Fitting a nanobody to a histidine phosphatase family protein

How does one binder satisfy both a strand backbone, which offers hydrogen bonds, and the greasy side chains of a neighboring helix? That is the problem posed by this site on our target, a histidine phosphatase family protein from Calditrichota.

Here is the target: MPNPLKELFLKRYLNLRLKLIRHGERAYNFADELKKVKNILVLLPVGHEYEEATQDFLKQLGAIFPQGRVSTFVKSTLRKSDLNWMGVPNDTYLKVIQDGQIDLVIDLNQPQDRIVSYLVALSGAPLRLNLAEGEWDDNYNLHFRLPAGASPKQQLAHIGRQLQRLVSA

And here is the starting nanobody: DVQLVESGGGLVQPGGSLRLSCAASESDLGYDMMAWYRQGPGEQRELVAVILSNGTSNYADSVKGRFTISRDNAKNMVYLLMSNLRPEDTAVYYCNRGFGNPWGQGTQVTVSS

A model of the two together, with the target as the first chain:
Amino acid sequence: MPNPLKELFLKRYLNLRLKLIRHGERAYNFADELKKVKNILVLLPVGHEYEEATQDFLKQLGAIFPQGRVSTFVKSTLRKSDLNWMGVPNDTYLKVIQDGQIDLVIDLNQPQDRIVSYLVALSGAPLRLNLAEGEWDDNYNLHFRLPAGASPKQQLAHIGRQLQRLVSA
Amino acid sequence: DVQLVESGGGLVQPGGSLRLSCAASESDLGYDMMAWYRQGPGEQRELVAVILSNGTSNYADSVKGRFTISRDNAKNMVYLLMSNLRPEDTAVYYCNRGFGNPWGQGTQVTVSS
Repeated sequence: MPNPLKELFLKRYLNLRLKLIRHGERAYNFADELKKVKNILVLLPVGHEYEEATQDFLKQLGAIFPQGRVSTFVKSTLRKSDLNWMGVPNDTYLKVIQDGQIDLVIDLNQPQDRIVSYLVALSGAPLRLNLAEGEWDDNYNLHFRLPAGASPKQQLAHIGRQLQRLVSA
Repeated sequence: DVQLVESGGGLVQPGGSLRLSCAASESDLGYDMMAWYRQGPGEQRELVAVILSNGTSNYADSVKGRFTISRDNAKNMVYLLMSNLRPEDTAVYYCNRGFGNPWGQGTQVTVSS
């Protein structure tokens, strides 16, 4: 477990950085902002139970955002040497995400993950979507609810339908 | 699991160039964030370059300006073009796609006069 003082520092640091992004969020019409999306980052869950559902979801995103480019990331890509002293990704990984001009970050992790939520907060993405309530809720500005008792396939299909409705509104 | 196969390594003089290739069997890399790592003798594996599916890339400071990561999604390939090679670039080079896939065998790059 991370040192509690490091966690407090990390949360304060992220909250400060997010204030710069949040400056414009009160004026967002999220349907209008979603129509502008070109670069999408999907933060994949760790685990094989979601693999088929994830592939279907990625294809659905291509249909929803036909001009969009989808990139994926899963934290198991990171090695210990890829983390800094706070236990979060080092600047080489973070900067490629920041330079990627990401418009929408979709976090598919349940429960929220410390490393993934750090990347969400510092991605620079104006639209940041999560599926699970948790400690890092302040890092997101789009919150989708999942159907009760739904399988992974049903969950991700539901998210795709909700995104389609917003883009089409 | 996806097996990644690295190739293109070899023995080269200082100042030389090599292009490494990374191929995936039976899987589409088109969405994945891809990276090259290297491991020198007695060293830990270190990140060299990272590329998003949209082409955005970044590099470790030690290789900036000399190495170029690229991808060809139609061919399901990722490349690392290494220029102006130095003896300290001597290492086994590995590519990585995520999902915690096992490392491949890598490809040896040896820079020696």

Every structure and binding outcome here is computed, and none is measured. Numbering runs sequentially along each chain, not by an antibody scheme.

At the start, the nanobody's first binding loop, CDR1, pairs with the target strand at Thr72. CDR2 reaches from that strand to the helix bearing target Tyr93 and Val96, while CDR3 meets target Leu44 and Ser76. Each step mutates the best design so far, and only improvements carry forward.

We begin with tyrosine 31 to serine and threonine 56 to arginine. Computed binding drops sharply. The tyrosine rested on target Leu58 and Val70, the threonine on target Val96, Asp99 and Gly100. The variant has no reliable placement, and we cannot apportion blame.

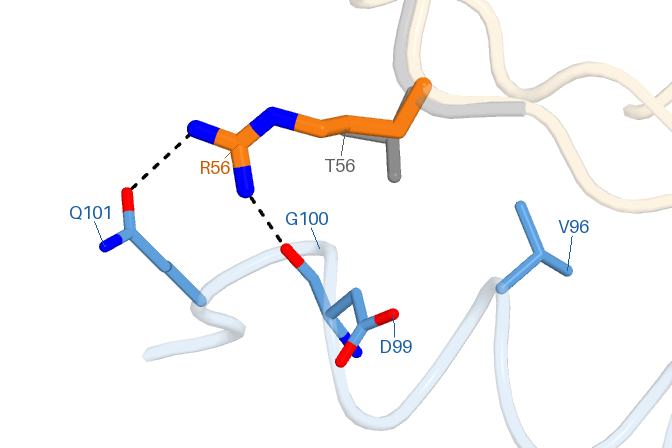
Threonine 56 to arginine near target Val96, Asp99 and Gly100, with the old side chain gray, the new one orange and the target's residues blue. In every panel, a dashed line is a polar contact in that particular model; the text goes by what most predictions agree on, which may be fewer bonds.

Next, tyrosine 31 to threonine with methionine 33 to asparagine is strongly disfavored by the calculation, leaving the binding geometry uncertain. The methionine lay against target Phe73, Tyr93 and Ile97, a greasy patch that probably suits an amide poorly, though either mutation could be responsible.

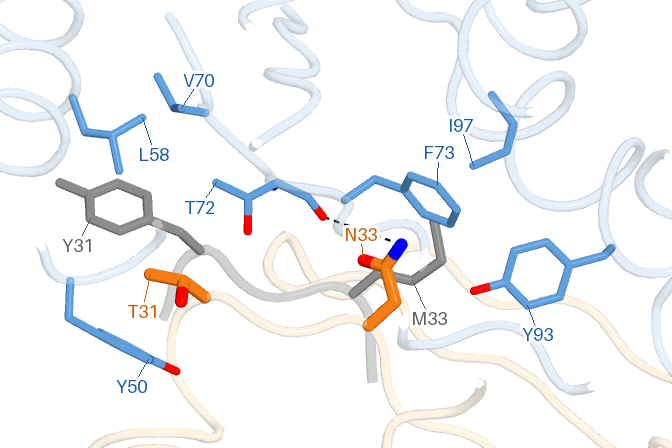
Methionine 33 to asparagine and tyrosine 31 to threonine, with target Val70, Phe73 and Tyr93.

Valine 50 to phenylalanine with serine 57 to tryptophan is predicted to bind far worse. The valine sat on target Tyr93 and Val96, and the serine only grazed the latter. No convincing complex emerges, perhaps because the added bulk crowds the helix.

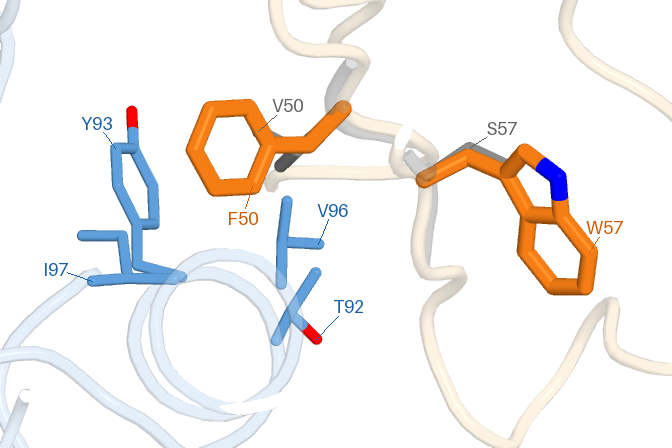
Valine 50 to phenylalanine and serine 57 to tryptophan, beside target Tyr93 and Val96.

Now take tyrosine 31 to glycine with arginine 97 to proline. Computed binding goes down. Glycine gives up the tyrosine's packing and its backbone hydrogen bonds to target Thr72, while proline loses a faint contact with target Thr77. A new hydrogen bond from binder Asn58 to the backbone of target Asp91 apparently cannot compensate.

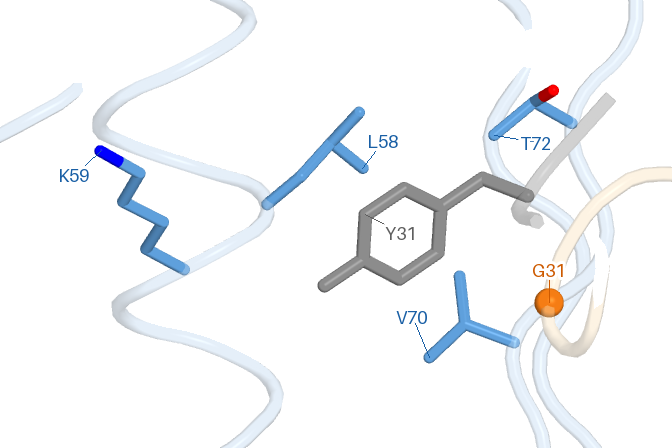
Tyrosine 31 to glycine, with target Leu58, Val70 and Thr72.

Alanine 35 to isoleucine with asparagine 54 to aspartate is predicted to destabilize the complex greatly. The alanine brushed target Tyr93, and the asparagine hydrogen-bonded to target Asn39 and the Gly100 backbone. Aspartate's side chain cannot donate hydrogen bonds, which may matter, but we have no dependable structure to check.

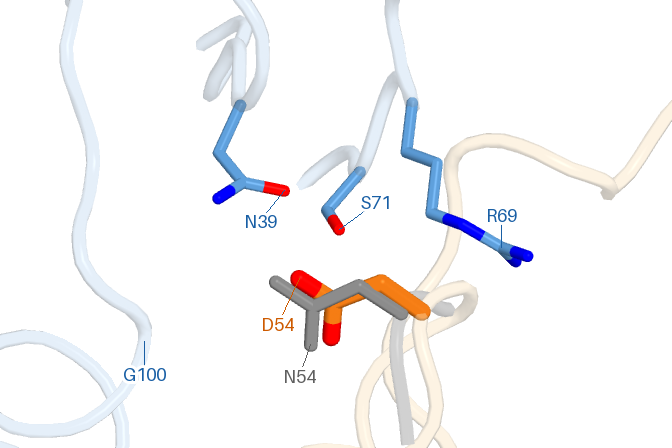
Asparagine 54 to aspartate, overlaid on the earlier pose, with target Asn39, Arg69 and Gly100.

Tyrosine 31 to phenylalanine with aspartate 32 to glycine leaves computed binding about level. Yet position 31 loses its steady contacts, and position 32 its hydrogen bond to target Thr72. The contacts do not explain this tolerance.

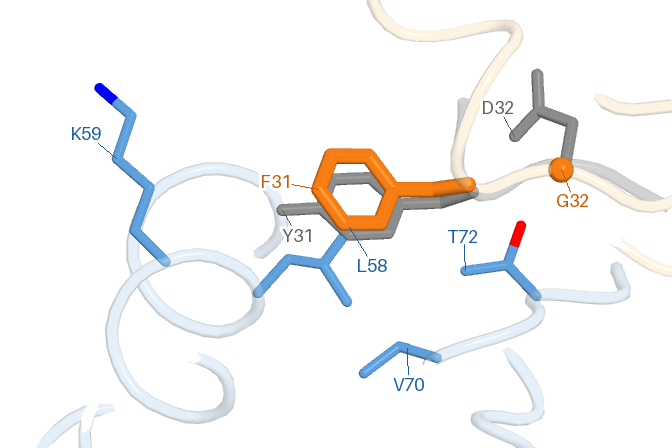
Tyrosine 31 to phenylalanine and aspartate 32 to glycine, near target Leu58 and Thr72.

With valine 50 to aspartate and asparagine 58 to valine, the nanobody is predicted to bind much more weakly. Its placement is unclear, but it would presumably press a charge against target Tyr93 and Val96 and forfeit the asparagine's hydrogen bond to the backbone of target Thr92.

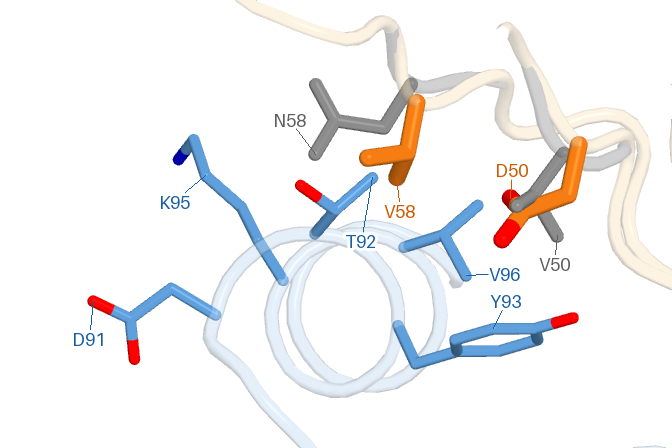
Asparagine 58 to valine and valine 50 to aspartate, overlaid on the earlier pose, with target Thr92, Tyr93 and Val96.

Valine 50 to isoleucine with asparagine 54 to aspartate is heavily disfavored by the calculation, and no trustworthy arrangement appears. Both variants carrying this aspartate fare badly, which casts suspicion on it, but isoleucine's extra carbon could also crowd the target helix.

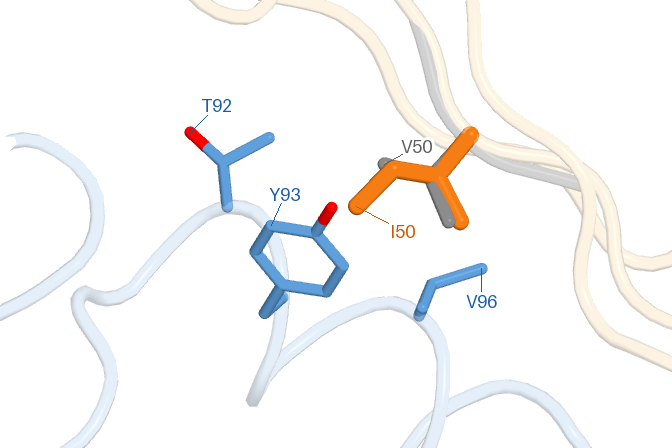
Valine 50 to isoleucine, overlaid on the earlier pose, with target Tyr93 and Val96.

In the next step, glycine 100 to asparagine makes little difference to computed binding. A backbone hydrogen bond to target Ser76 fades to a light touch, suggesting that it is dispensable.

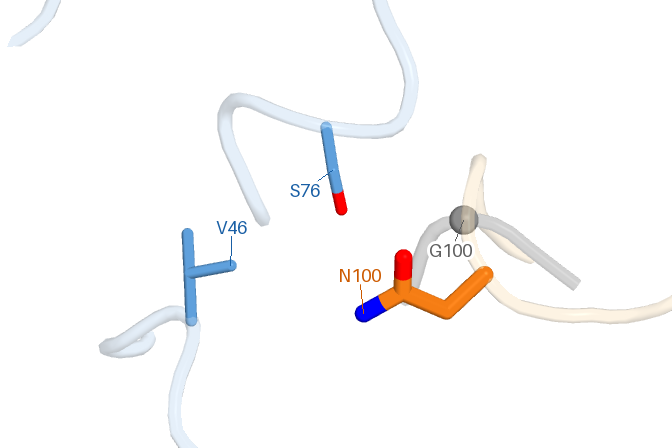
Glycine 100 to asparagine, with target Val46 and Ser76.

Valine 50 to phenylalanine, now alone, is predicted to destabilize the complex severely. This one mutation is enough to leave the nanobody without a well-defined position. The likely reason is that the space against target Tyr93 and Val96 fits a valine but not a ring.

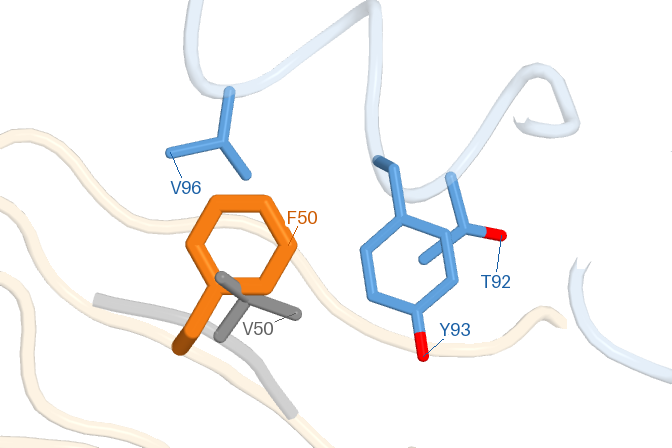
Valine 50 to phenylalanine, with target Thr92, Tyr93 and Val96.

Then come glycine 30 to arginine and glycine 100 to serine. Computed binding goes up, and both enter the best design so far. The arginine finds no steady partner, and the serine only skims target Val74 and Ser76, losing the glycine's hydrogen bond. The contacts leave this gain unexplained.

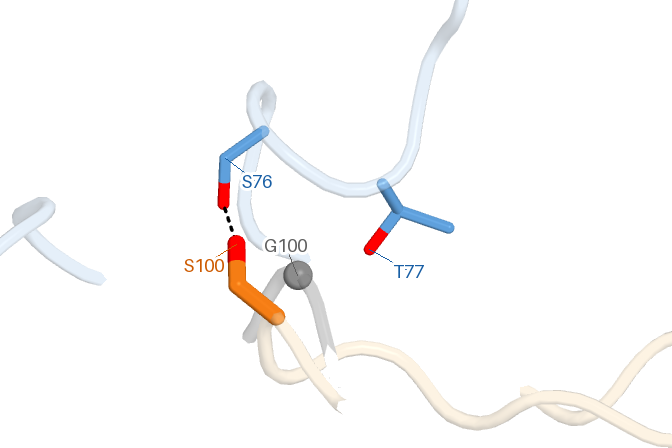
Glycine 100 to serine, beside target Ser76 and Thr77.

On that background, asparagine 101 to aspartate is predicted to bind about equally well. The aspartate leans on target Thr77, where the asparagine had no lasting contact, so an added contact need not be an improvement.

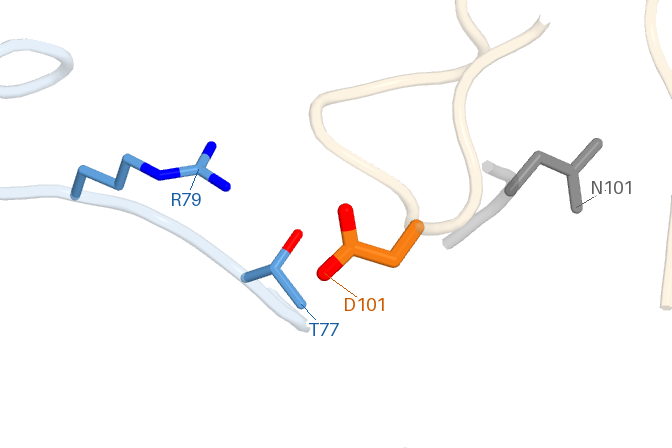
Asparagine 101 to aspartate, near target Thr77 and Arg79.

Methionine 33 to isoleucine is predicted to stabilize the complex, and it stays. Backbone pairing with target Thr72 and packing on Tyr93 persist, while other packing shifts from target Phe73 and Ile97 to Ser71 and Thr72. Beta-branched residues favor strand conformations, which may outweigh the hydrogen bond lost between binder Tyr37 and target Tyr93.

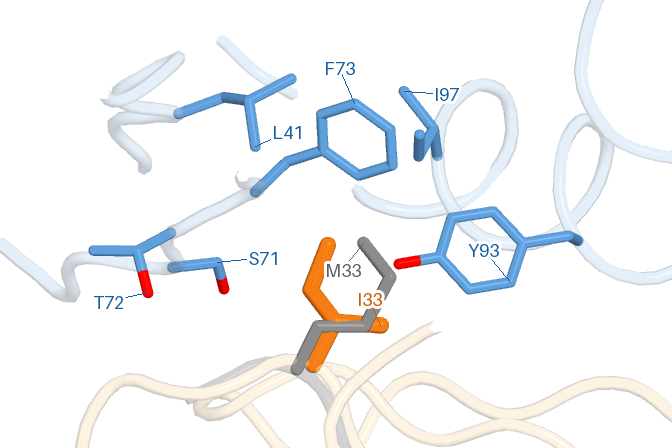
Methionine 33 to isoleucine, among target Ser71, Thr72, Phe73 and Tyr93.

Glycine 98 to valine with phenylalanine 99 to tyrosine is predicted to bind more tightly, and both carry forward. Where glycine hardly reached target Tyr93, valine nestles against it and Phe73. The phenylalanine by now lay against target Leu78, Asp82, Pro89 and Tyr93. Tyrosine keeps those neighbors, adding Phe73 and a hydrogen bond from its own backbone to target Thr77. Together they seem to cover the aromatic patch more fully.

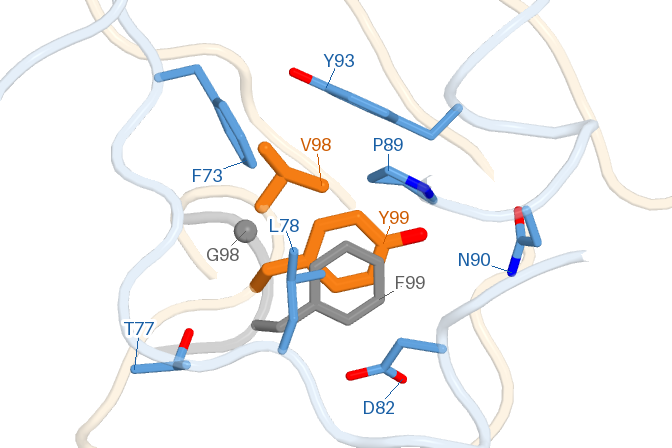
Phenylalanine 99 to tyrosine and glycine 98 to valine, with target Phe73, Thr77 and Tyr93.

Threonine 56 to valine with valine 98 to threonine sends computed binding steeply down. Position 56 loses target Val96, and position 98 leaves target Phe73 and Tyr93 for Val74. Both mutations roughly preserve shape, so the placement of polar and greasy groups probably matters, though their effects cannot be separated.

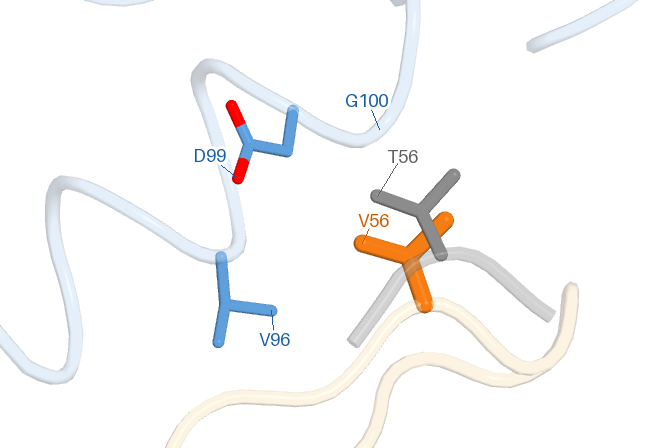
Threonine 56 to valine, with target Val96, Asp99 and Gly100.

Tyrosine 31 to histidine is roughly neutral in the calculation, so tyrosine remains. Histidine preserves the contact with target Leu58 and the backbone bonds to Thr72, and trades packing on target Val70 for a hydrogen bond to its backbone, apparently an even exchange.

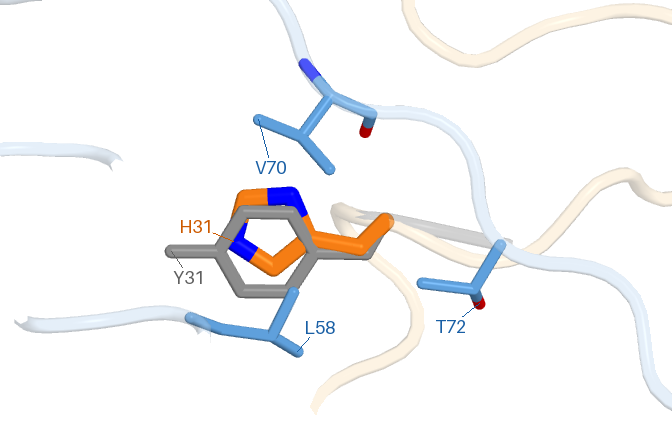
Tyrosine 31 to histidine, near target Leu58, Val70 and Thr72.

Leucine 52 to proline with serine 53 to valine is predicted to bind far more weakly, with no credible docking. The leucine covered target Val96, and the serine hydrogen-bonded with target Arg69, Val70 and Ser71. Valine lacks the hydroxyl, and proline may distort the backbone supporting that network.

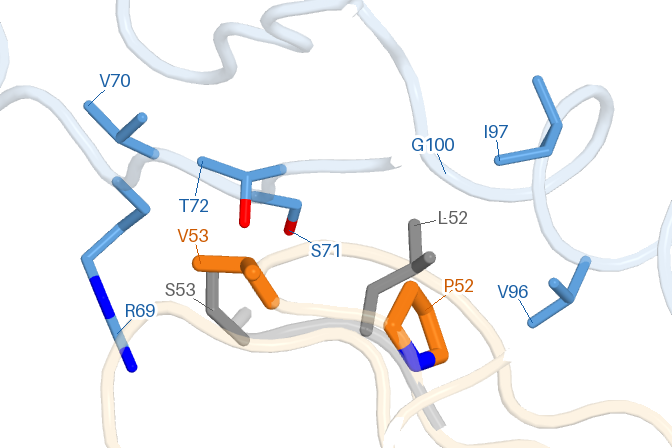
Serine 53 to valine and leucine 52 to proline, overlaid on the earlier pose, with target Val70, Ser71 and Val96.

Arginine 30 to glycine with tyrosine 99 to phenylalanine is disfavored by the calculation. Phenylalanine retains the ring's packing, but the backbone hydrogen bond to target Thr77 disappears, as does the arginine's glancing contact with target Val70. Either reversal could account for the decline.

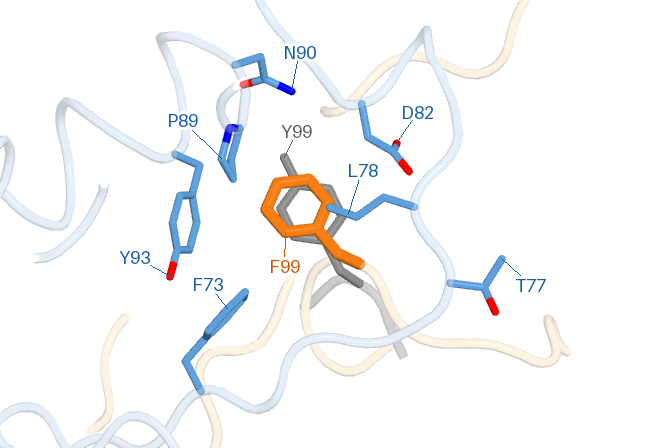
Tyrosine 99 to phenylalanine, with target Thr77, Asp82 and Tyr93.

The overall best design therefore carries Arg30, Ile33, Val98, Tyr99 and Ser100. It is predicted to bind far better than the start, with a confidently modelled interface.

Here is its sequence: DVQLVESGGGLVQPGGSLRLSCAASESDLRYDIMAWYRQGPGEQRELVAVILSNGTSNYADSVKGRFTISRDNAKNMVYLLMSNLRPEDTAVYYCNRVYSNPWGQGTQVTVSS

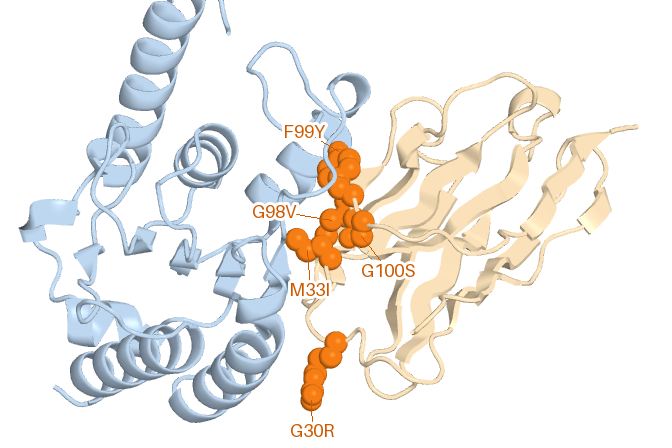
The whole final complex, with the target pale blue, the binder pale orange and the side chains that differ from the start as orange spheres.

So what does this target want? Along its strand, the predictions favor a branched, greasy Ile33 on the binder and appear to prefer a ring at position 31, although the small replacements there always came with another mutation. In CDR2, they favor keeping compact Val50, with Leu52, Thr56 and Asn58, against the target helix, and polar Ser53 and Asn54 for hydrogen bonding. In CDR3, they favor greasy Val98 and aromatic Tyr99 together over target Phe73 and Tyr93, with the backbones of binder Tyr99 and Ser100 bonding to target Thr77.

The clearest thing to avoid is a bulky ring at binder position 50. Less certainly, because the evidence comes from paired mutations, the predictions also discourage polar side chains at 33 and 98, negative charge at 50 and 54, and disruption of the loop at 52 and 53.